# Editing a minibinder against an ester cyclase from Nitrolancea hollandica Lb

Target ester cyclase: MSVEANMAIIQRRYQDLNRHDLDAAMTLLAPNFVFYAPGATEVTDASGWRRFFTMYYRAFPDLRFIEDQAFASGNNVALRWTAHGTQLNEFLSVPPTGKQITTLGIALFHIEGDKIAAEWLEFDQLGLVQQLGVILVRGRLASS

Starting minibinder, 80 residues: MSSFSKISRRKAVRILKRLSGVPLDEDNPDIYFSKEEMKFFIKIITKRFERGEITEEEYELLIQLLIDVKIFEAINGEDQ

Computed backbone of the complex, before any changes:
């Protein structure tokens, strides 16, 4: 669709994510949706996408995204975002730390009709885990 | 930073196998770690790094492997 319409789809995507309403967010995914998750060697589908975000929302129940900058050309939208959250539950076998995290990321979306047909997601996962303070940061543990 | 390459993944698994003694298959794309294994690997990797037995680059590679395995488990419904 138009650049404006494609941008609006992505704006609604992050409104749904910020309400933690994965059911609503999934209505924006095409039936043939493919998800390129960070670190994954193969693509997954909408079910894998739901499980991916569920893992993060479980660990960071206040997870919230800020849309920093968006670019659109044809039926592709690229978004630079910032996420904030507090680790209130177990993540990567790390007990809840109560630490606040800030992470930066990029997502690329391919739009078909009025639906997201593909998403490529990348962010600094190592940096996120380092902020939890249970692994070394520059040669020392951040907490005892 | 971008996704972990297949070459980097194999290298990370090989190093982890050597450090931990756990019989990991570096050619298996579907590696799963229990909660207990994750805790053990984080502890071993951190301890070896503190002792100077692995470089900062190797440490980061190994932690990235653990993250990628966890993401893979979640995507495939194997996450506890």
């Amino acid at each position: 669709m138009s650049v404006e319409a494609n941008m609006a789809i992505i704006q609604r995507r992050y409104q749904d994510l910020n309400r933690h309403d994965l059911d609503a967010a999934m209505t924006l995914l095409a039936p043939n949706f493919v998800f390129y998750a960070p670190g994954a060697t193969e693509v997954t589908d909408a079910s894998g996408w739901r499980r991916f975000f569920t893992m993060y929302y479980r660990a960071f129940p206040d997870l919230r995204f800020i849309e920093d900058q968006a670019f659109a050309s044809g039926n592709n939208v690229a978004l630079r975002w910032t996420a904030h959250g507090t680790q209130l539950n177990e993540f990567l076998s790390v007990p809840p730390t109560g630490k606040q995290i800030t992470t930066l990321g990029i997502a690329l979306f391919h739009i078909e009709g009025d639906k997201i047909a593909a998403e490529w997601l990348e962010f600094d996962q190592l940096g996120l885990v380092q902020q939890l303070g249970v692994i070394l940061v520059r040669g020392r543990l951040a907490s005892s | 930073m971008s996704s972990f390459s297949k070459i980097s993944r194999r290298k990370a698994v090989r190093i982890l196998k050597r450090l931990s003694g756990v019989p990991l298959d570096e050619d298996n794309p579907d590696i799963y770690f229990s909660k207990e294994e994750m805790k053990f690997f984080i502890k071993i990797i951190t301890k070896r790094f503190e002792r100077g037995e692995i470089t900062e680059e190797e440490y980061e590679l190994l932690i990235q492997l653990l993250i990628d395995v966890k993401i893979f488990e979640a995507i495939n419904g194997e996450d506890q």

The site combines hydrophobic side chains on target helices (Phe52, Met55, Leu126, Val129) with loops around Thr41, Leu92 and Leu136. Binder helix 3 lies across it, presenting Ile63, Ile67, Ile71 and Ile75, while binder helix 2 reaches target Glu90 and Leu136.

All structures and binding effects here are computed estimates, untested by experiment. Each variant is made from, and compared with, the baseline: the best design so far. Edited residues always belong to the binder.

## Variant 1: Tyr59→Ile/Ile75→Glu

In helix 3, Tyr59 rests against target Ile135 and Leu136 and hydrogen-bonds to the latter's backbone. Ile75 contacts target Thr44, and its backbone bonds to target Arg51. The pair of edits is predicted to diminish binding sharply.

The model cannot place this variant reliably. A carboxylate may be poorly suited to the partly nonpolar surroundings of position 75, but its effect cannot be separated from losing the tyrosine.

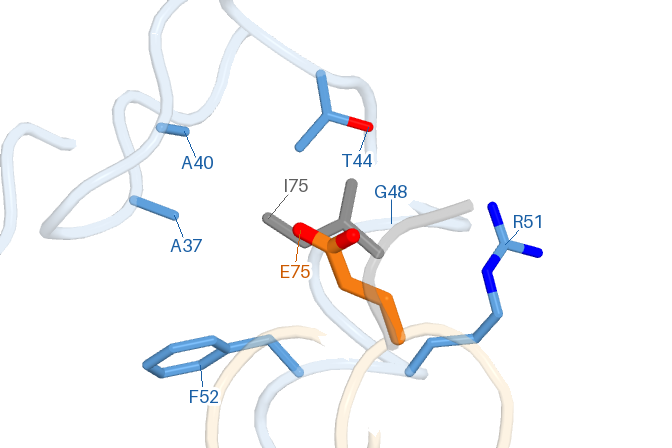
Ile75→Glu overlaid on the baseline pose, with the old side chain gray, the new one orange, and target residues including Thr44, Arg51 and Phe52 blue. Dashes in these pictures mark polar contacts in a single prediction; some don't hold up in repeat predictions, and the text doesn't count them.

## Variant 2: Arg9→Leu/Glu60→Thr

Arg9, in helix 1, grazes target Thr41, and Glu60, in helix 3, lies against target Leu126. This variant is inferior by the score.

Leu9 has no lasting target contact, and Thr60 only brushes Leu126. Glutamate's methylene groups can cover a leucine, which the short, branched threonine may do less well.

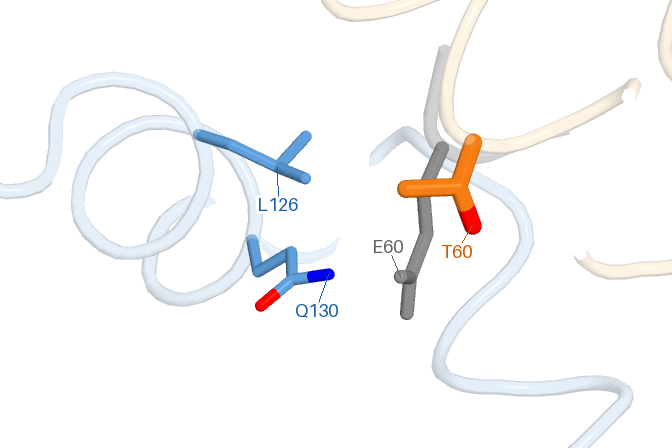
Glu60→Thr beside target Leu126 and Gln130.

## Variant 3: Thr46→Val/Ile71→Asp

Thr46, in helix 2, contacts target Leu136, while Ile71, in helix 3, sits against target Phe52 and Gln125. The predicted effect is strongly negative.

No dependable pose emerges. Valine preserves threonine's shape, so the likelier problem is Asp71, whose charge would have to shed water beside an aromatic ring.

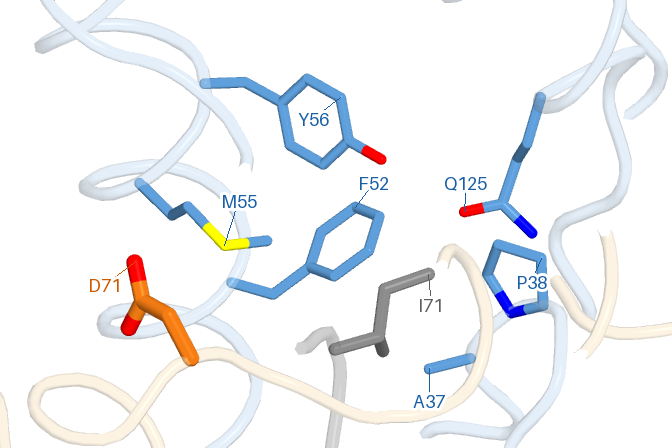
Ile71→Asp overlaid on the baseline pose, near target Phe52, Met55 and Gln125.

## Variant 4: Met38→Phe/Ile63→Asp

Met38, in helix 2, lightly touches target Leu92 and Ser93. Ile63, in helix 3, nestles against target Leu126 and Ile135. By the score, the variant is far inferior.

Its placement is too uncertain to assign contacts. Aspartate plausibly spoils the hydrophobic packing at 63, though the bulk of Phe38 could contribute.

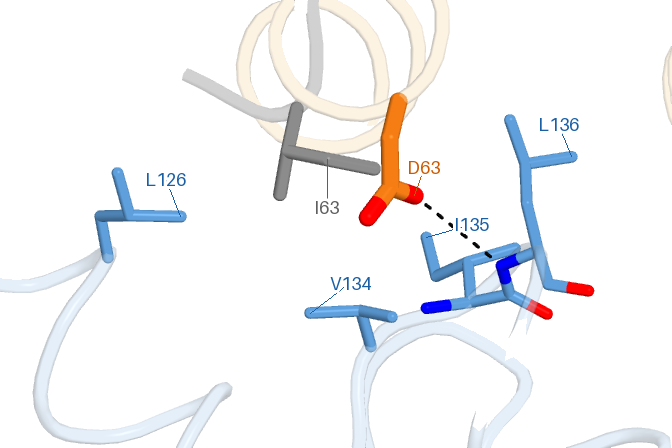
Ile63→Asp with target Leu126, Val134, Ile135 and Leu136.

## Variant 5: Glu50→Phe/Tyr59→His/Glu60→His/Asp68→Trp

Glu50, in helix 2, meets target Leu136. Along helix 3, Tyr59 contacts target Ile135 and Leu136, Glu60 target Leu126, and Asp68 target Gly39. Together these edits are predicted to diminish binding greatly.

Without a reliable pose, the cause stays open. Tryptophan may be too large so near the target's loop backbone, and the binder also loses three negative charges.

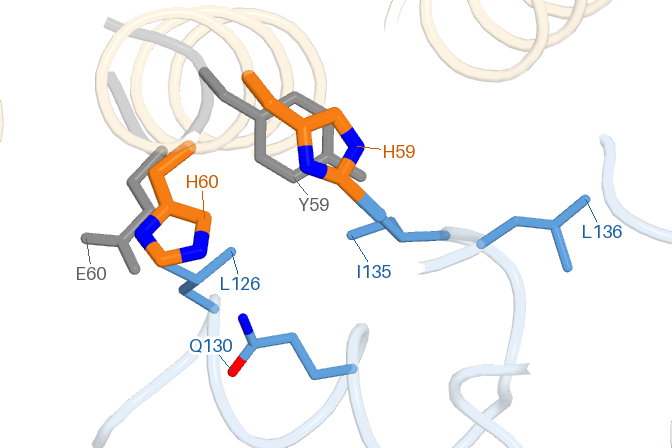
Tyr59→His/Glu60→His near target Leu126, Gln130, Ile135 and Leu136.

## Variant 6: Ser3→Ala/Thr46→Asn

Ser3, in the N-terminal loop, skims target Glu122, and Thr46 leans on target Leu136. The predicted effect is positive, and this variant replaces the starting design as the baseline.

Asn46 keeps the Leu136 contact and adds a hydrogen bond to the backbone of target Val134. Binder Met38 settles against target Ser93, while Ala3 makes no steady contact. An amide suits exposed loop backbone, making Asn46 the likelier contributor, although it is not tested alone.

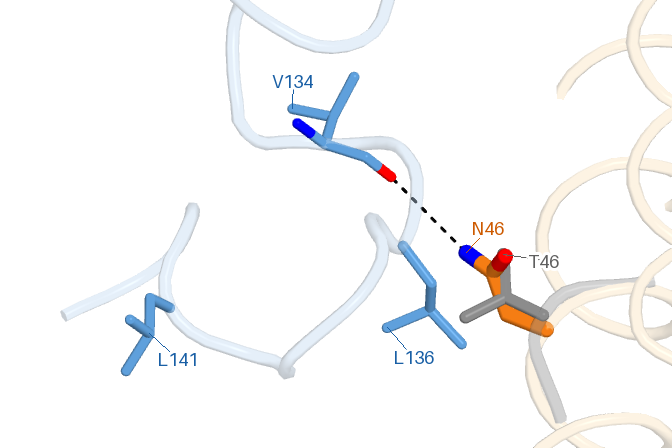
Thr46→Asn beside target Val134, Leu136 and Leu141.

## Variant 7: Arg9→Asp/Ile71→Leu

In this baseline, Arg9 still grazes target Thr41, and Ile71 contacts target Phe52. The variant is inferior by the score.

Leu71 reaches target Phe52 and Met55, but Asp9 has no stable contact. Binder Met1 loses target Thr41, and binder Asp68 loses target Gly39. Loosening from that loop may outweigh the added hydrophobic contact.

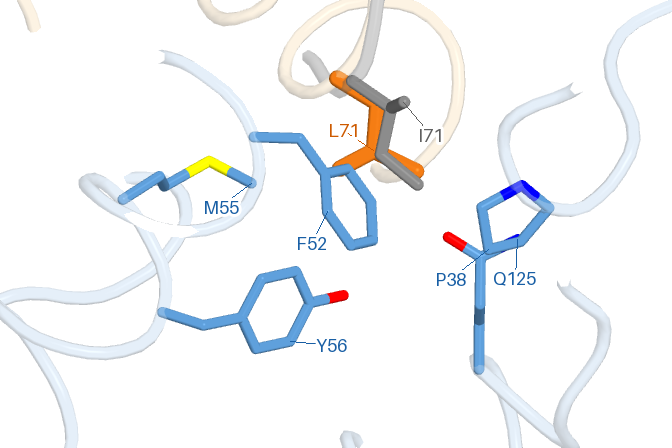
Ile71→Leu among target Phe52, Met55 and Gln125.

## Variant 8: Glu56→Gln/Asp68→Gln/Phe72→Asn/Ala74→Val

All four positions lie in helix 3. Glu56 contacts target Arg138, Asp68 target Gly39 and Ala74 target Met55, while Phe72 just reaches target Thr41. The combination is predicted to boost binding and becomes the baseline.

Asn72 hydrogen-bonds to both the backbone and side chain of Thr41, which Gln68 also contacts. Val74 covers target Arg51 and Met55, with a backbone hydrogen bond to Arg51. Gln56 only skims target Val137 and Arg138. Elsewhere, binder Ile71 gains target Ala40, binder Asp30 nears the like-charged target Glu42, and packing lapses between binder Met1, Lys35 and Ile67 and target Thr41, Glu90 and Leu92, respectively. Polar pairing at 72 and a fuller fit at 74 plausibly outweigh these costs, but no edit is isolated.

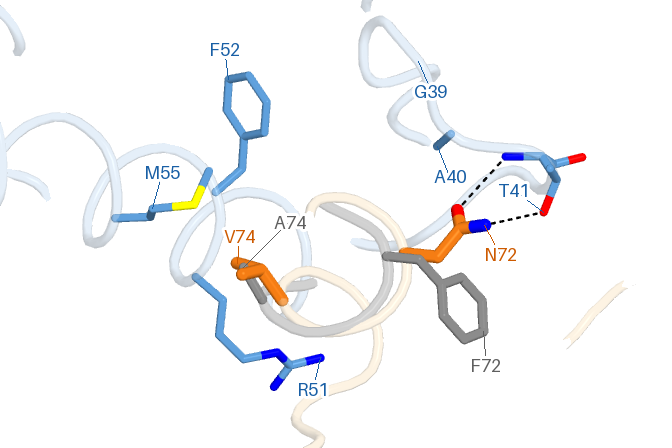
Phe72→Asn/Ala74→Val with target Thr41, Arg51 and Met55.

## Variant 9: Ile63→Phe/Ile75→Ser

Ile63 touches target Leu126 and Ile135. Ile75 now contacts target Thr44 and Phe52, with its backbone bonded to target Arg51. A large negative effect is predicted.

Phe63 retains only Ile135. Ser75 keeps the Arg51 bond and adds a backbone hydrogen bond with Thr44, but loses Phe52, and binder Ile71 leaves target Ala40. The extra bond apparently cannot repay the lost hydrophobic packing.

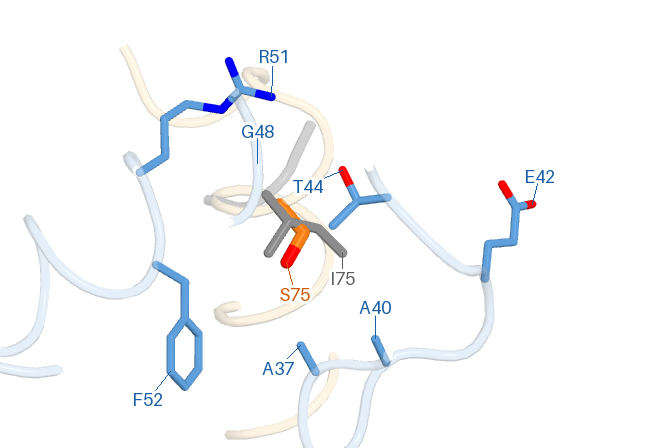
Ile75→Ser near target Thr44, Arg51 and Phe52.

## Variant 10: Lys39→Asn/Glu50→Leu/Ile71→Trp/Val74→Gln

In helix 2, Lys39 brushes target Ser93 and Glu50 contacts target Leu136. Ile71 sits against target Ala40 and Phe52, and Val74 against target Arg51 and Met55. The score places this variant far inferior to the baseline.

The model finds no trustworthy arrangement. Tryptophan may overfill the space beside Phe52, and glutamine brings a polar group toward Met55.

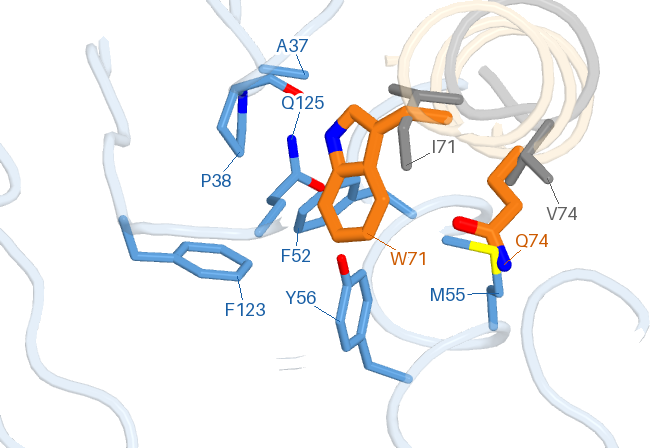
Ile71→Trp/Val74→Gln overlaid on the baseline pose, near target Phe52, Met55 and Phe123.

## Variant 11: Ile67→Ser/Gln68→Asn

Midway along helix 3, Ile67 contacts target Gln125 and Val129, and Gln68 meets target Thr41. Shortening both is predicted to diminish binding substantially.

The resulting pose is unreliable. Serine probably leaves Val129 without a nonpolar partner, and both new residues favor helices less than those they replace.

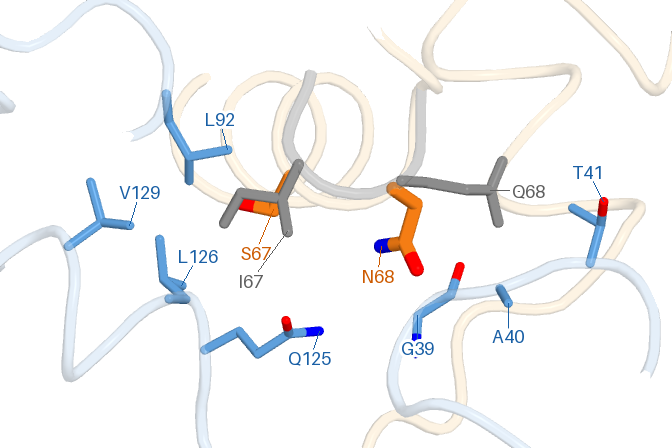
Ile67→Ser/Gln68→Asn overlaid on the baseline pose, with target Thr41, Gln125 and Val129.

## Variant 12: Arg9→Ile/Val74→Met

Arg9 lies at the edge of target Thr41, and Val74 rests on target Arg51 and Met55. The predicted effect is large and negative.

Ile9 still grazes Thr41. Met74 keeps valine's contacts and adds target Phe52, and binder Ile67 regains target Leu92. However, binder Gln68 shifts from Thr41 to target Gly39, while binder Asn72 loses a hydrogen bond to Thr41 and contacts target Ala40 in place of binder Ile71. The longer methionine may push the helix out of alignment with this loop, though Ile9 cannot be excluded.

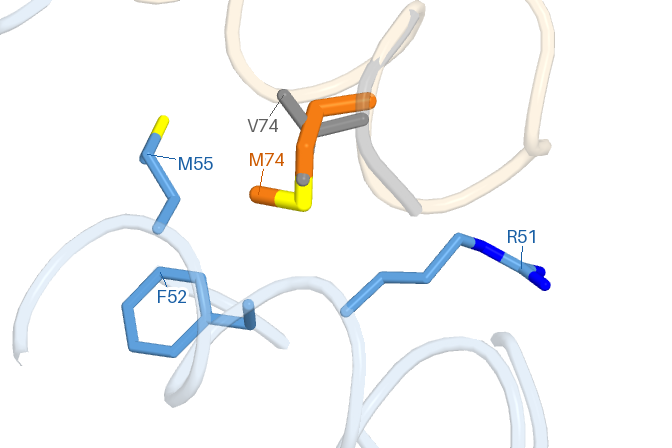
Val74→Met against target Arg51, Phe52 and Met55.

## Variant 13: Tyr59→His/Ile63→Leu

Tyr59 contacts target Ile135 and Leu136, bonding to the latter's backbone, and Ile63 spans target Leu126 and Ile135. Predicted binding is essentially unchanged, so the baseline stays.

Leu63 keeps both partners, whereas His59 keeps only Ile135. Binder Phe49 and Glu50 lose Leu136, and binder Ile71 gains target Gln125. This suggests that the tyrosine's hydrogen bond is dispensable and that position 63 accepts another aliphatic shape.

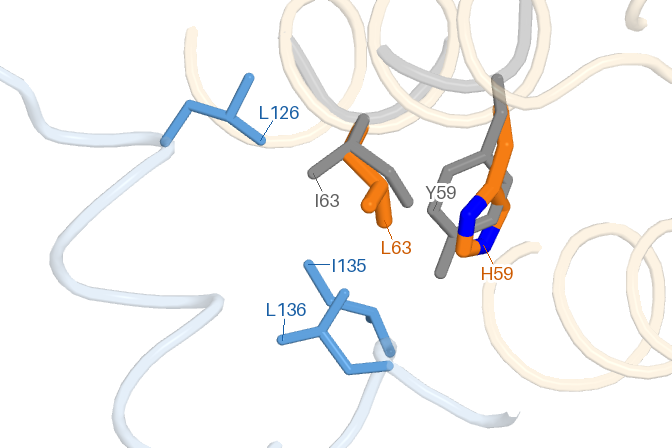
Tyr59→His/Ile63→Leu beside target Leu126, Ile135 and Leu136.

## Variant 14: Tyr59→Ser/Ile63→Met

The same two residues, a helical turn apart, cover target Leu126, Ile135 and Leu136 in the baseline. This variant is superior by the score and is carried forward.

Ser59 scarcely reaches Ile135 and Leu136, but Met63 contacts target Leu126, Val129, Val134 and Ile135. Helix 2 also engages further: binder Lys39, Ile42 and Asn46 gain target Ser93, Val134 and Ile135, respectively. Flexible methionine seems to fit this hydrophobic cluster, perhaps helped by the room that serine leaves.

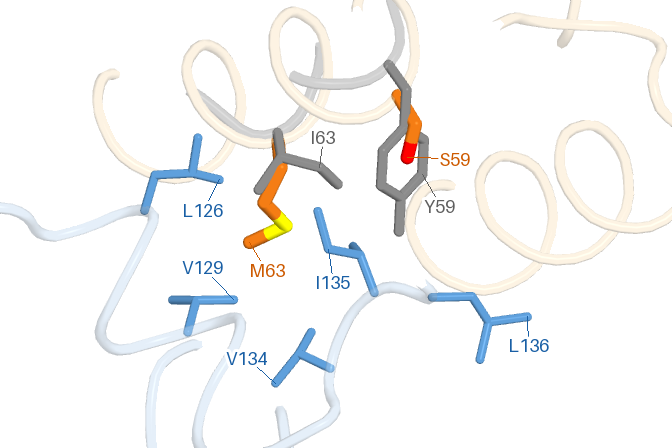
Tyr59→Ser/Ile63→Met with target Leu126, Val129, Val134, Ile135 and Leu136.

## Variant 15: Phe49→Asp/Gln56→Ala

Phe49, in helix 2, now lies along target Leu136, Val137 and Arg138. Gln56 contacts Val137 and hydrogen-bonds to the Arg138 backbone. These edits are predicted to diminish binding.

Both new residues make only glancing contacts, and the hydrogen bond disappears. Binder Asn46 and Glu50 lose their packing against Leu136, and binder Lys39 leaves target Ser93. The smaller side chains probably give the Leu136 loop too little support.

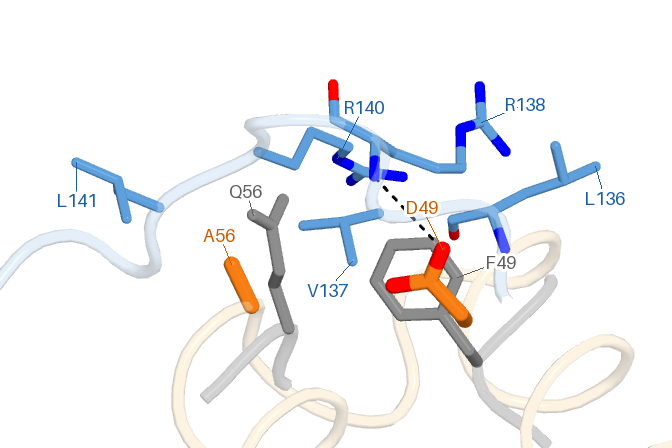
Phe49→Asp/Gln56→Ala near target Leu136, Val137, Arg138 and Arg140.

## Variant 16: Asp30→Lys/Glu60→Asp

Asp30, in a binder loop, sits near the like-charged target Glu42. Glu60 contacts target Leu126 and hydrogen-bonds to target Gln130. The predicted effect is about neutral, and the baseline is retained.

Asp60 preserves both interactions, while Lys30 only brushes Glu42. Relieving the repulsion may matter little because water screens charges at an interface's edge.

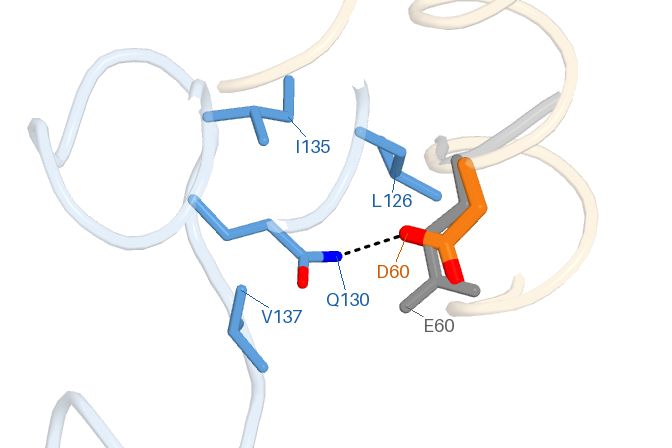
Glu60→Asp beside target Leu126 and Gln130.

## The resulting design

Variant 14 is the best overall, far superior to the start by the score and with a confidently modeled interface. It carries Ser3→Ala/Thr46→Asn/Glu56→Gln/Tyr59→Ser/Ile63→Met/Asp68→Gln/Phe72→Asn/Ala74→Val.

Final sequence: MSAFSKISRRKAVRILKRLSGVPLDEDNPDIYFSKEEMKFFIKIINKRFERGEITQEESELLMQLLIQVKINEVINGEDQ

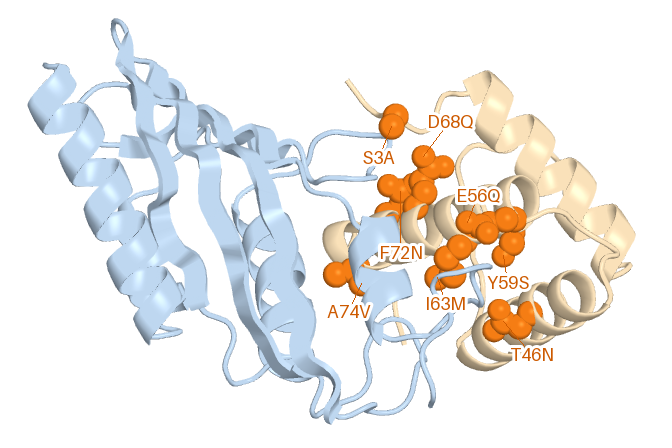
The final complex, with the target pale blue, the binder pale orange, and side chains that differ from the start as orange spheres.

## What this target wants from a binder

Every variant combines edits, so preferences at single positions are inferences. The predictions favor a nonpolar stripe on binder helix 3: methionine at 63 for the target cluster of Leu126, Val129, Val134 and Ile135, isoleucine at 67 for target Val129, and isoleucines at 71 and 75 around target Phe52 and Thr44. A compact valine at 74 suits target Arg51 and Met55.

Around that stripe, they favor amides that pair with target loop backbone: binder Asn46 with Val134 and Leu136, binder Gln56 with Arg138, and binder Asn72 with Thr41. Binder Phe49 supplies a broad surface for the target's Leu136 loop. Position 60 accepts either acidic residue, and 59 can be small alongside Met63.

The predictions disfavor charged or small polar residues in the stripe, aromatic bulk at 63 or 71, and long side chains at 74. Every variant replacing binder Arg9 is also inferior by the score, although its faint contact does not explain why. An added contact is best avoided when it comes at the expense of the hydrophobic packing or the hold on the target's Thr41 loop.